# Designing an antibody Fv against a PilZ domain-containing protein

The target is a PilZ domain-containing protein from Desulfoluna.

Target sequence: MEKRKHARFNSTNLLSYACVNAENTVVQQGMGKTLDVSEGGILLETHVPIDPSHRVQLDIGFRDDVVEMTGDVAYTRTGETGRSESGIRFGEHSEKDHEVLLKFIEGFQKV

Starting heavy (HC) and light (LC) variable domains, each numbered sequentially: VH: EVQLVESGGGLVQPGGSLRLSCAASGFTVSDYWMHWVRQAPGKGLEWVASIYTSDGRTSYADSVKGRFTISADTSKNTAYLQMNSLRAEDTAVYYCARDRLDVFYIALDYWGQGTLVTVSS VL: DIQMTQSPSSLSASVGDRVTITCRASQSISNDVAWYQQKPGKAPKLLIYSASTLQSGVPSRFSGSRSGTDFTLTISSLQPEDFATYYCQQGYFSGNLRLTFGQGTKVEIK

The two are predicted to dock like this:
Amino acid sequence: MEKRKHARFNSTNLLSYACVNAENTVVQQGMGKTLDVSEGGILLETHVPIDPSHRVQLDIGFRDDVVEMTGDVAYTRTGETGRSESGIRFGEHSEKDHEVLLKFIEGFQKV
Amino acid sequence: EVQLVESGGGLVQPGGSLRLSCAASGFTVSDYWMHWVRQAPGKGLEWVASIYTSDGRTSYADSVKGRFTISADTSKNTAYLQMNSLRAEDTAVYYCARDRLDVFYIALDYWGQGTLVTVSS
Amino acid sequence: DIQMTQSPSSLSASVGDRVTITCRASQSISNDVAWYQQKPGKAPKLLIYSASTLQSGVPSRFSGSRSGTDFTLTISSLQPEDFATYYCQQGYFSGNLRLTFGQGTKVEIK
Repeated sequence: MEKRKHARFNSTNLLSYACVNAENTVVQQGMGKTLDVSEGGILLETHVPIDPSHRVQLDIGFRDDVVEMTGDVAYTRTGETGRSESGIRFGEHSEKDHEVLLKFIEGFQKV
Repeated sequence: EVQLVESGGGLVQPGGSLRLSCAASGFTVSDYWMHWVRQAPGKGLEWVASIYTSDGRTSYADSVKGRFTISADTSKNTAYLQMNSLRAEDTAVYYCARDRLDVFYIALDYWGQGTLVTVSS
Repeated sequence: DIQMTQSPSSLSASVGDRVTITCRASQSISNDVAWYQQKPGKAPKLLIYSASTLQSGVPSRFSGSRSGTDFTLTISSLQPEDFATYYCQQGYFSGNLRLTFGQGTKVEIK
């Protein structure tokens, strides 16, 4: 399907995220760069490493539609830039939220 | 070249213990989820345990929880399965396997050739 | 845990036949299914991941598809080297990791 990960970088793929601990307290938030995305998850680049014990809330948007997707950290690694990269697996979400996610994915894969 | 080599299998009595090793080459085990999957003679595949060494997360099948411990030694690039309180139903070939890093779900792209554990009186 | 109900448990087929193997997940799991081939005395080999994506080096006669919670492995024209046992596996990561394999399908020569 894809010839290479990150075949095209688009600076408009910045999204806001928040990390939530077991007490549902936001303990970290910021902007991340989408490096890759699928129906099941997102690879997010951040300046500050994400603690894999936390849940990650992401604002996924396409045009006027914005939904909050919550996910779990499947893996973390140091990227080629020296910044943190986190593979985040989306949790259960509504069909309406999924439709926005699919549009986001489609827009990300364009040029 | 990615390779996984299991060792440490053998014949053991019920109640005994064994430690399995999975030596990895061609990649760094701490960068991946590592898994143990077993197959009893003539039976299907059964997941046993998983570890992501980088952050210490582990997961176990209910049938082995409390008896088996998965671990890794990054200095030796090796994953381990400590098996205690062994039962006859633990008799199987034990495979180690590596998860694909570039997908957002678990799929096992490289497997070792397995090591046989026989639990018998 | 998510159950993967695989069918049939065995089938007999001739070289050149179209073979279809099905797995049903006990809940929605997106495209989080992998398919493996295992020959006697050998480790399993990954064929398909993400429900329909072919692993590198796997012949194009293998394909995977999804309809809701039903997942299908198809061999379009069975070859002599395809007589083996096939397994589906869910890899749905929901909070904690737990894997489940289907029971397996033995494909035998007719």

Nothing here was measured: all structures and binding effects are computed predictions.

## CDR-H3 and the target's Asp36–Leu43 segment

What happens when HC Phe104Gly is combined with HC Tyr105Phe? Computed binding goes up, and this pair of CDR-H3 substitutions enters the template, the best design so far.

HC Phe104 lay across target Asp36–Ser38 and Gly41–Leu43. Glycine gives up that packing but keeps the backbone hydrogen bond to target Arg89. HC Phe105 rests against target Gly40, whereas the tyrosine only grazed Arg89. Nearby, HC Val103 gains contact with target Asp36 and Val37 and a backbone hydrogen bond to Ser38. Removing the ring at 104 may let the loop settle closer, though either substitution could contribute.

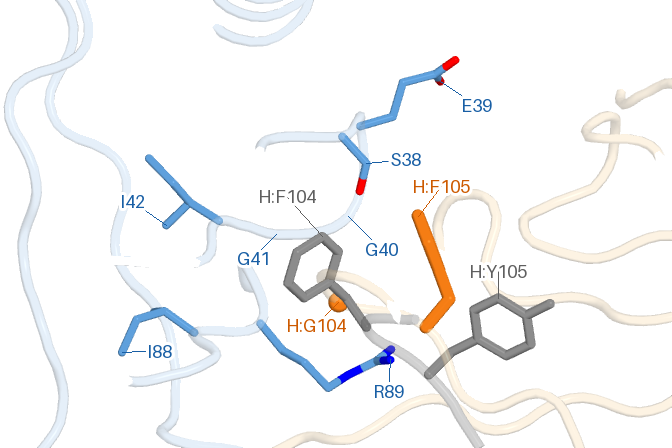
HC Phe104Gly and Tyr105Phe near target Ser38–Ile42 and Arg89, with old side chains gray, new ones orange and target residues blue. Throughout, dashed lines are the polar contacts of just the one model drawn; a bond that most other predictions lack is treated as absent in the text.

## Around target Arg89

How does the design respond to HC Thr53Ser with HC Ile106Thr? It comes out ahead in the prediction and becomes the template.

HC position 53, in CDR-H2, has no lasting target contact with either residue. In CDR-H3, HC Ile106 only brushed target Arg89, but threonine hydrogen-bonds to it, as does the backbone of HC Phe105. A small hydroxyl group plausibly suits a charged arginine better than hydrocarbon does. The gain comes even though HC Val103 loses its contacts with target Asp36–Ser38.

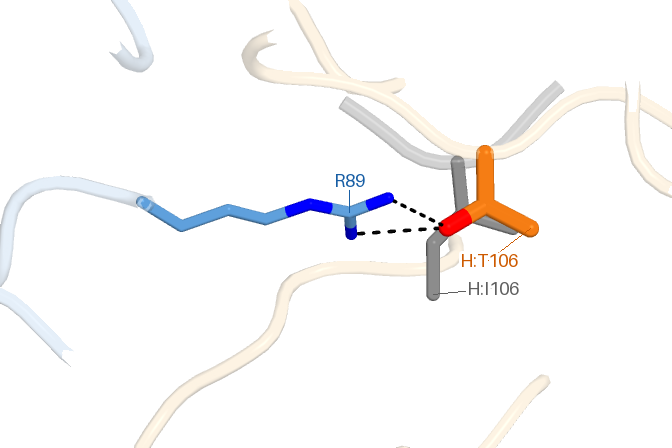
HC Ile106Thr beside target Arg89.

## Side-chain size in the third CDR loops

What follows from HC Gly104Phe together with LC Tyr92Gly? The variant is predicted to bind far more weakly, and the template stands.

The restored phenylalanine covers target Asp36–Ser38, Gly41 and Ile42, where glycine made only glancing contact. In CDR-L3, LC Tyr92 skimmed target Phe90–Glu92, and glycine loses that touch. The ring at HC 104 may crowd its loop, or the light-chain tyrosine may provide structural support. This trial cannot separate the two.

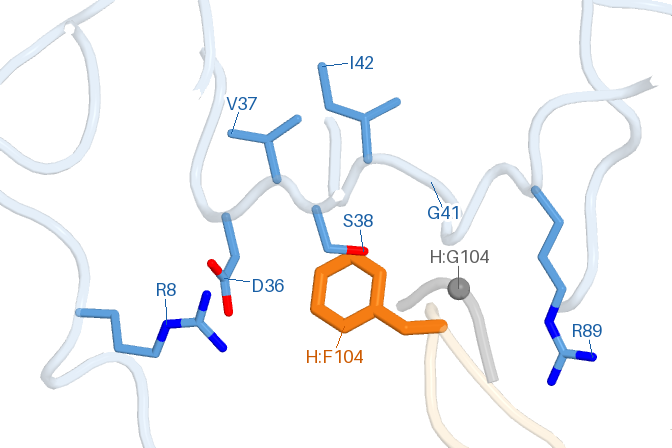
HC Gly104Phe with target Asp36–Ser38, Gly41, Ile42 and Arg89.

## Along the target's Asp72–Arg77 strand

Where do HC Asp55Glu and LC Ser94Gly take the design? Computed binding goes down, so neither is kept.

In CDR-H2, HC Asp55 sat against target Pro52. The longer glutamate also reaches Tyr75 and Thr76 and hydrogen-bonds to the latter. LC position 94 stays at the edge of target Asp72, while HC Val103 trades Leu43 for Asp36 and Ser38. These contacts do not explain the loss, although glutamate and glycine both add flexibility that can be costly to fix in place.

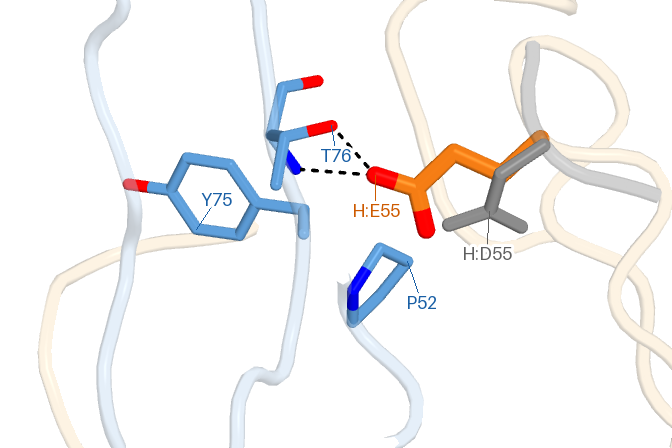
HC Asp55Glu near target Pro52, Tyr75 and Thr76.

## The CDR-H3 contact surface

What is the effect of HC Val103Tyr plus HC Thr106Trp? The pair underperforms in silico and is dropped.

HC Val103 lay against target Gly41–Leu43. Tyrosine extends that footprint to Asp36–Ser38 and hydrogen-bonds to Asp36. HC Trp106 meets target Ala74, but the hydrogen bonds to Arg89 from HC Thr106 and the HC Phe105 backbone disappear. Extra aromatic surface seems a poor exchange for those polar partners.

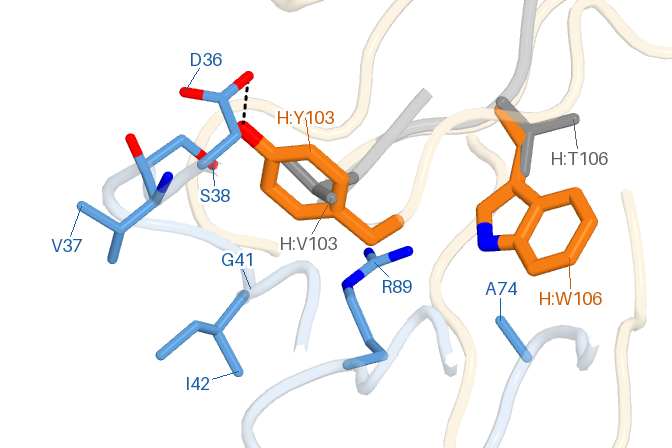
HC Val103Tyr and Thr106Trp with target Asp36–Ser38, Ala74 and Arg89.

## Near target Tyr75 and Arg89

How do HC Tyr52Glu and LC Leu97Phe fare? They come out far behind in the prediction, leaving the template unchanged.

HC Tyr52, in CDR-H2, leaned on target Tyr75 and hydrogen-bonded to the Thr76 backbone. Glutamate scarcely reaches Ala74 and Tyr75, and if charged it cannot donate a hydrogen bond as the tyrosine hydroxyl can. LC position 97 remains marginal to target Arg89. Backbone hydrogen bonds from HC Phe105 to Arg89 and from LC Gly95 to target Asp72 also vanish, while HC Val103 shifts from Leu43 toward Asp36–Ser38. Losing the tyrosine is the likeliest cause.

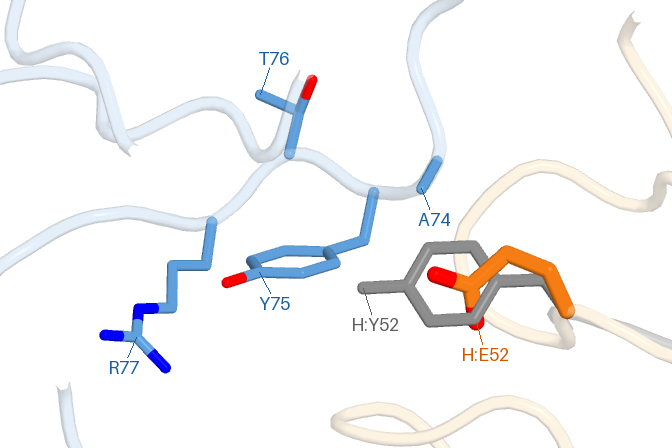
HC Tyr52Glu beside target Ala74–Arg77.

What about HC Asp102Ser paired with LC Val33Leu? This design is predicted to bind more tightly and takes over as the template.

HC Asp102, in CDR-H3, lightly touched target Tyr75 and Arg89, and serine touches only Tyr75. LC position 33, in CDR-L1, makes no steady contact before or after. HC Val103 lets go of target Leu43 and regains Asp36, Val37 and the backbone hydrogen bond to Ser38. The benefit may come from loop shape or from removing a poorly paired charge. The contacts leave this open, since the same Val103 shift accompanied the previous trial's loss.

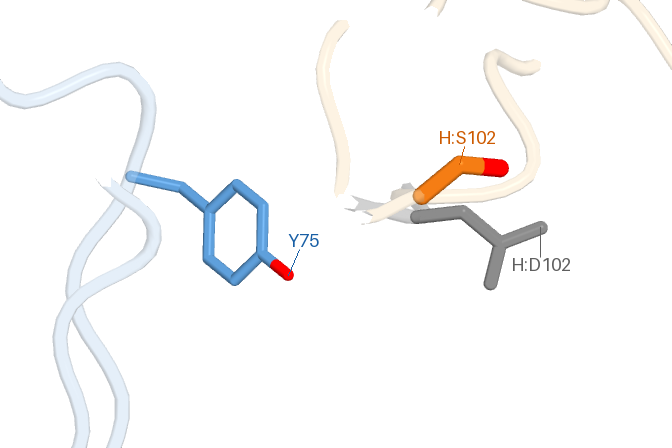
HC Asp102Ser near target Tyr75.

## CDR-H2 and CDR-H3 at target Val73–Thr76

What do HC Tyr52Met and HC Leu101Gly do together? Computed binding falls steeply, and both are discarded.

Methionine still contacts target Tyr75 but lacks the hydrogen bond to the Thr76 backbone. In CDR-H3, HC Leu101 also lay against Tyr75, and glycine replaces that packing with a backbone hydrogen bond. HC Phe105 picks up target Gly40, while framework residue LC Arg66 loses a salt bridge to target Glu39. Hydrophobic contact alone may be insufficient at HC 52.

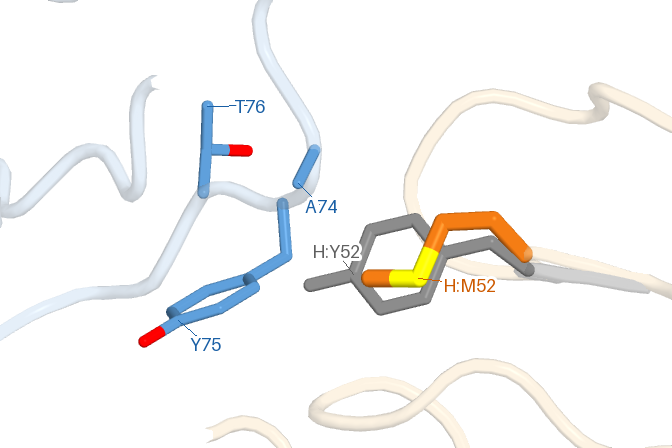
HC Tyr52Met with target Ala74, Tyr75 and Thr76.

How does HC Tyr52Phe with HC Arg57Leu compare? It underperforms badly in silico, so the template holds.

The variant yields no reliable bound arrangement, so its contacts cannot be read. In the template, HC Tyr52 hydrogen-bonds to the backbone of target Thr76, and HC Arg57, also in CDR-H2, to that of Val73 and Ala74. Neither new side chain can form hydrogen bonds, which suggests that this strand needs polar partners.

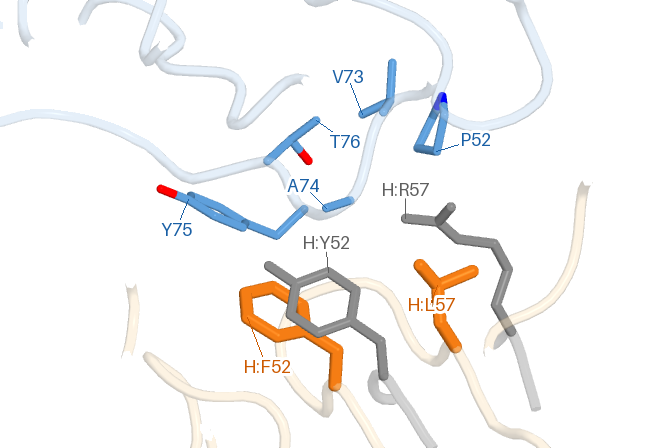
HC Tyr52Phe and Arg57Leu near target Pro52 and Val73–Thr76.

## The CDR-H3 approach to target Tyr75

What comes of HC Arg100Ile and HC Leu101Gly? Computed binding stays about level, and the template is retained.

HC position 100 has no persistent target contact either way, and HC Gly101 only grazes the target Tyr75 that leucine rested on. HC Val103 loses Asp36–Ser38, but other contacts may compensate: HC Trp33 meets Tyr75, HC Asp55 hydrogen-bonds to Thr76, and HC Arg57 reaches target Pro52. Leucine is thus dispensable in this setting, which points to HC Tyr52Met as the likelier cause of the earlier steep fall.

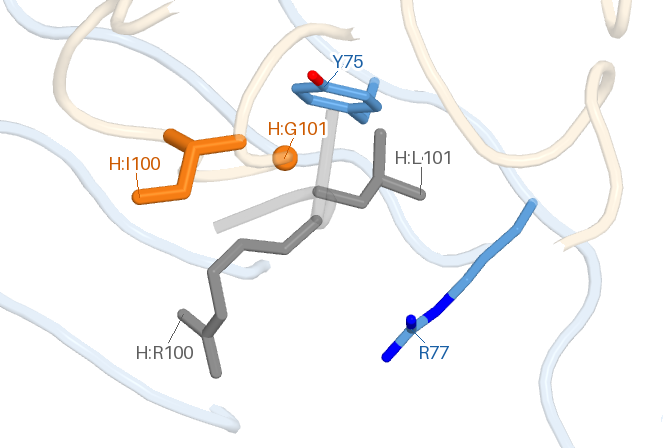
HC Arg100Ile and Leu101Gly near target Tyr75 and Arg77.

And if HC Leu101Gly is paired with LC Asn96Gly? The design comes out behind in the prediction and is set aside.

Packing between HC 101 and target Tyr75 again fades, while LC position 96, in CDR-L3, has no stable contact in either form. HC Val103 loses target Val37, LC Phe93 loses Val73, and LC Arg66 loses its salt bridge to Glu39. No new contacts offset these. Glycines in both loops may loosen the binding surface.

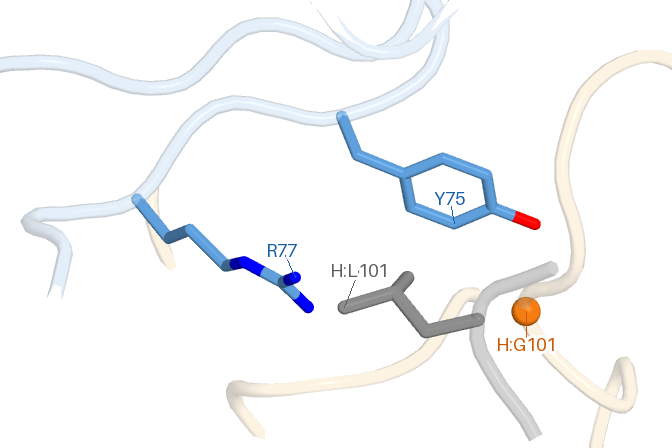
HC Leu101Gly near target Tyr75 and Arg77.

## CDR-H3 and CDR-L1 around the target's Glu39–Gly40 loop

What results from HC Gly104Phe with LC Asp32Ala? Predicted binding is much weaker, and neither substitution is carried forward.

Phenylalanine again spreads over target Asp36–Ser38, Gly41 and Ile42, while HC Val103 loses its hold on Asp36–Ser38, suggesting that they compete for the same surface. In CDR-L1, alanine removes the salt bridge between LC Asp32 and target Arg89. Either change could be costly.

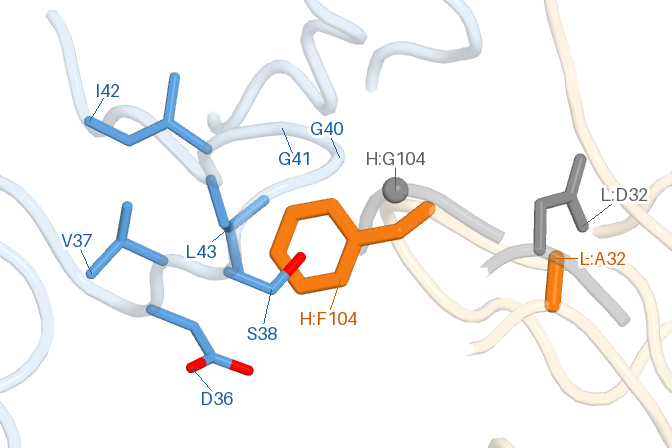
HC Gly104Phe with target Asp36–Ser38 and Gly40–Leu43.

How does the loop respond to HC Leu101Pro and HC Gly104Phe? Computed binding drops sharply, and the template stays.

No dependable complex emerges. In the template, HC Leu101 contacts target Tyr75, and HC Gly104 sits lightly by Ser38, Gly40, Gly41 and Arg89. Proline restricts the backbone and phenylalanine removes glycine's freedom, so together they may distort CDR-H3.

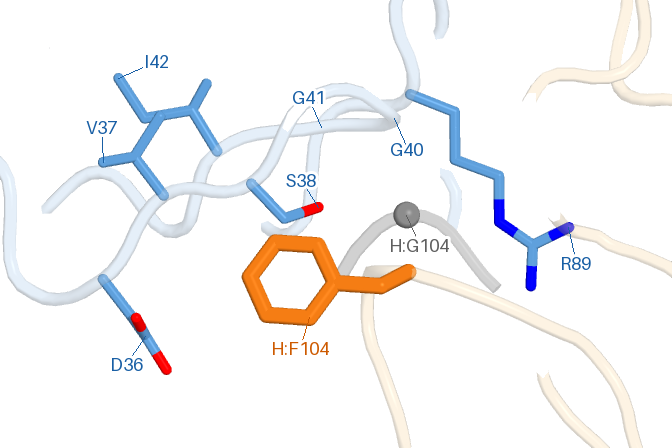
HC Gly104Phe near target Asp36–Ser38, Gly40–Ile42 and Arg89.

## CDR-H2 and the target backbone

What happens with HC Tyr52Lys and HC Arg57Asn? The variant lands far behind in the prediction and is not adopted.

Its placement on the target is too uncertain to interpret. Both new residues can donate hydrogen bonds, but lysine lacks the ring that met target Tyr75, and asparagine may be too short to reach the Val73 and Ala74 backbone. Polarity alone does not appear to be enough.

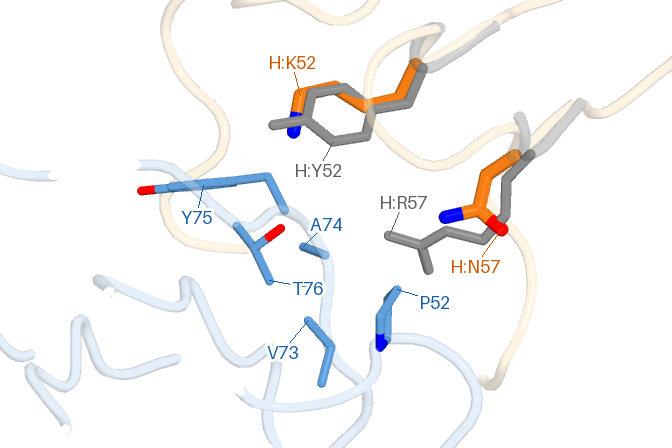
HC Tyr52Lys and Arg57Asn, laid onto the template's pose, near target Pro52 and Val73–Thr76.

## What this target wants from a binder

The best design carries HC Thr53Ser, Asp102Ser, Phe104Gly, Tyr105Phe and Ile106Thr, plus LC Val33Leu. It is predicted to bind far more tightly than the start, with a confidently modelled interface.

Final sequences: VH: EVQLVESGGGLVQPGGSLRLSCAASGFTVSDYWMHWVRQAPGKGLEWVASIYSSDGRTSYADSVKGRFTISADTSKNTAYLQMNSLRAEDTAVYYCARDRLSVGFTALDYWGQGTLVTVSS VL: DIQMTQSPSSLSASVGDRVTITCRASQSISNDLAWYQQKPGKAPKLLIYSASTLQSGVPSRFSGSRSGTDFTLTISSLQPEDFATYYCQQGYFSGNLRLTFGQGTKVEIK

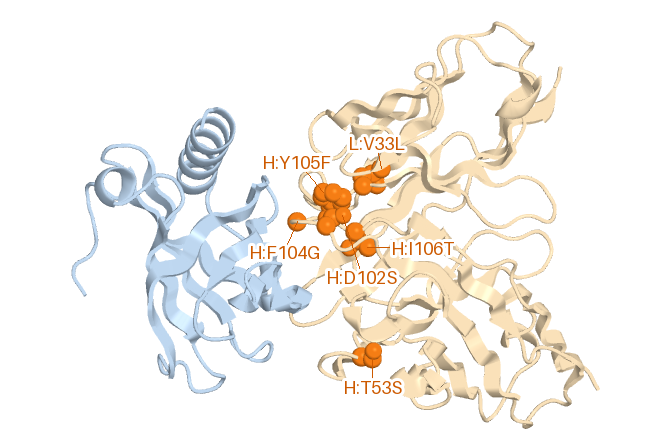
The whole final complex, with the target pale blue, the binder pale orange and side chains that differ from the start as orange spheres.

Because substitutions came in pairs, preferences at single positions are inferences. Along target Val73–Thr76, the predictions favor side chains that reach the backbone with hydrogen bonds: HC Trp33, Tyr52 and Arg57. Tyrosine at HC 52 also supplies a ring against Tyr75, and every variant replacing it fared far worse. HC Asp55 meets target Pro52, and HC Leu101 adds packing that is sometimes dispensable.

Around target Arg89, the predictions favor an acid at LC 32 and a small hydroxyl at HC 106, supported by the LC Gly91 backbone. LC Phe93 covers Arg89 and Asp72–Ala74, the LC Gly95 backbone bonds to Asp72, and LC Asn31 and Arg66 pair with target Glu39.

Against target Asp36–Ile42, they favor a compact CDR-H3, with valine at HC 103 and glycine at HC 104. They argue against restoring phenylalanine at HC 104, placing large aromatics at both HC 103 and 106, or trading hydrogen bonds and salt bridges for broader contact.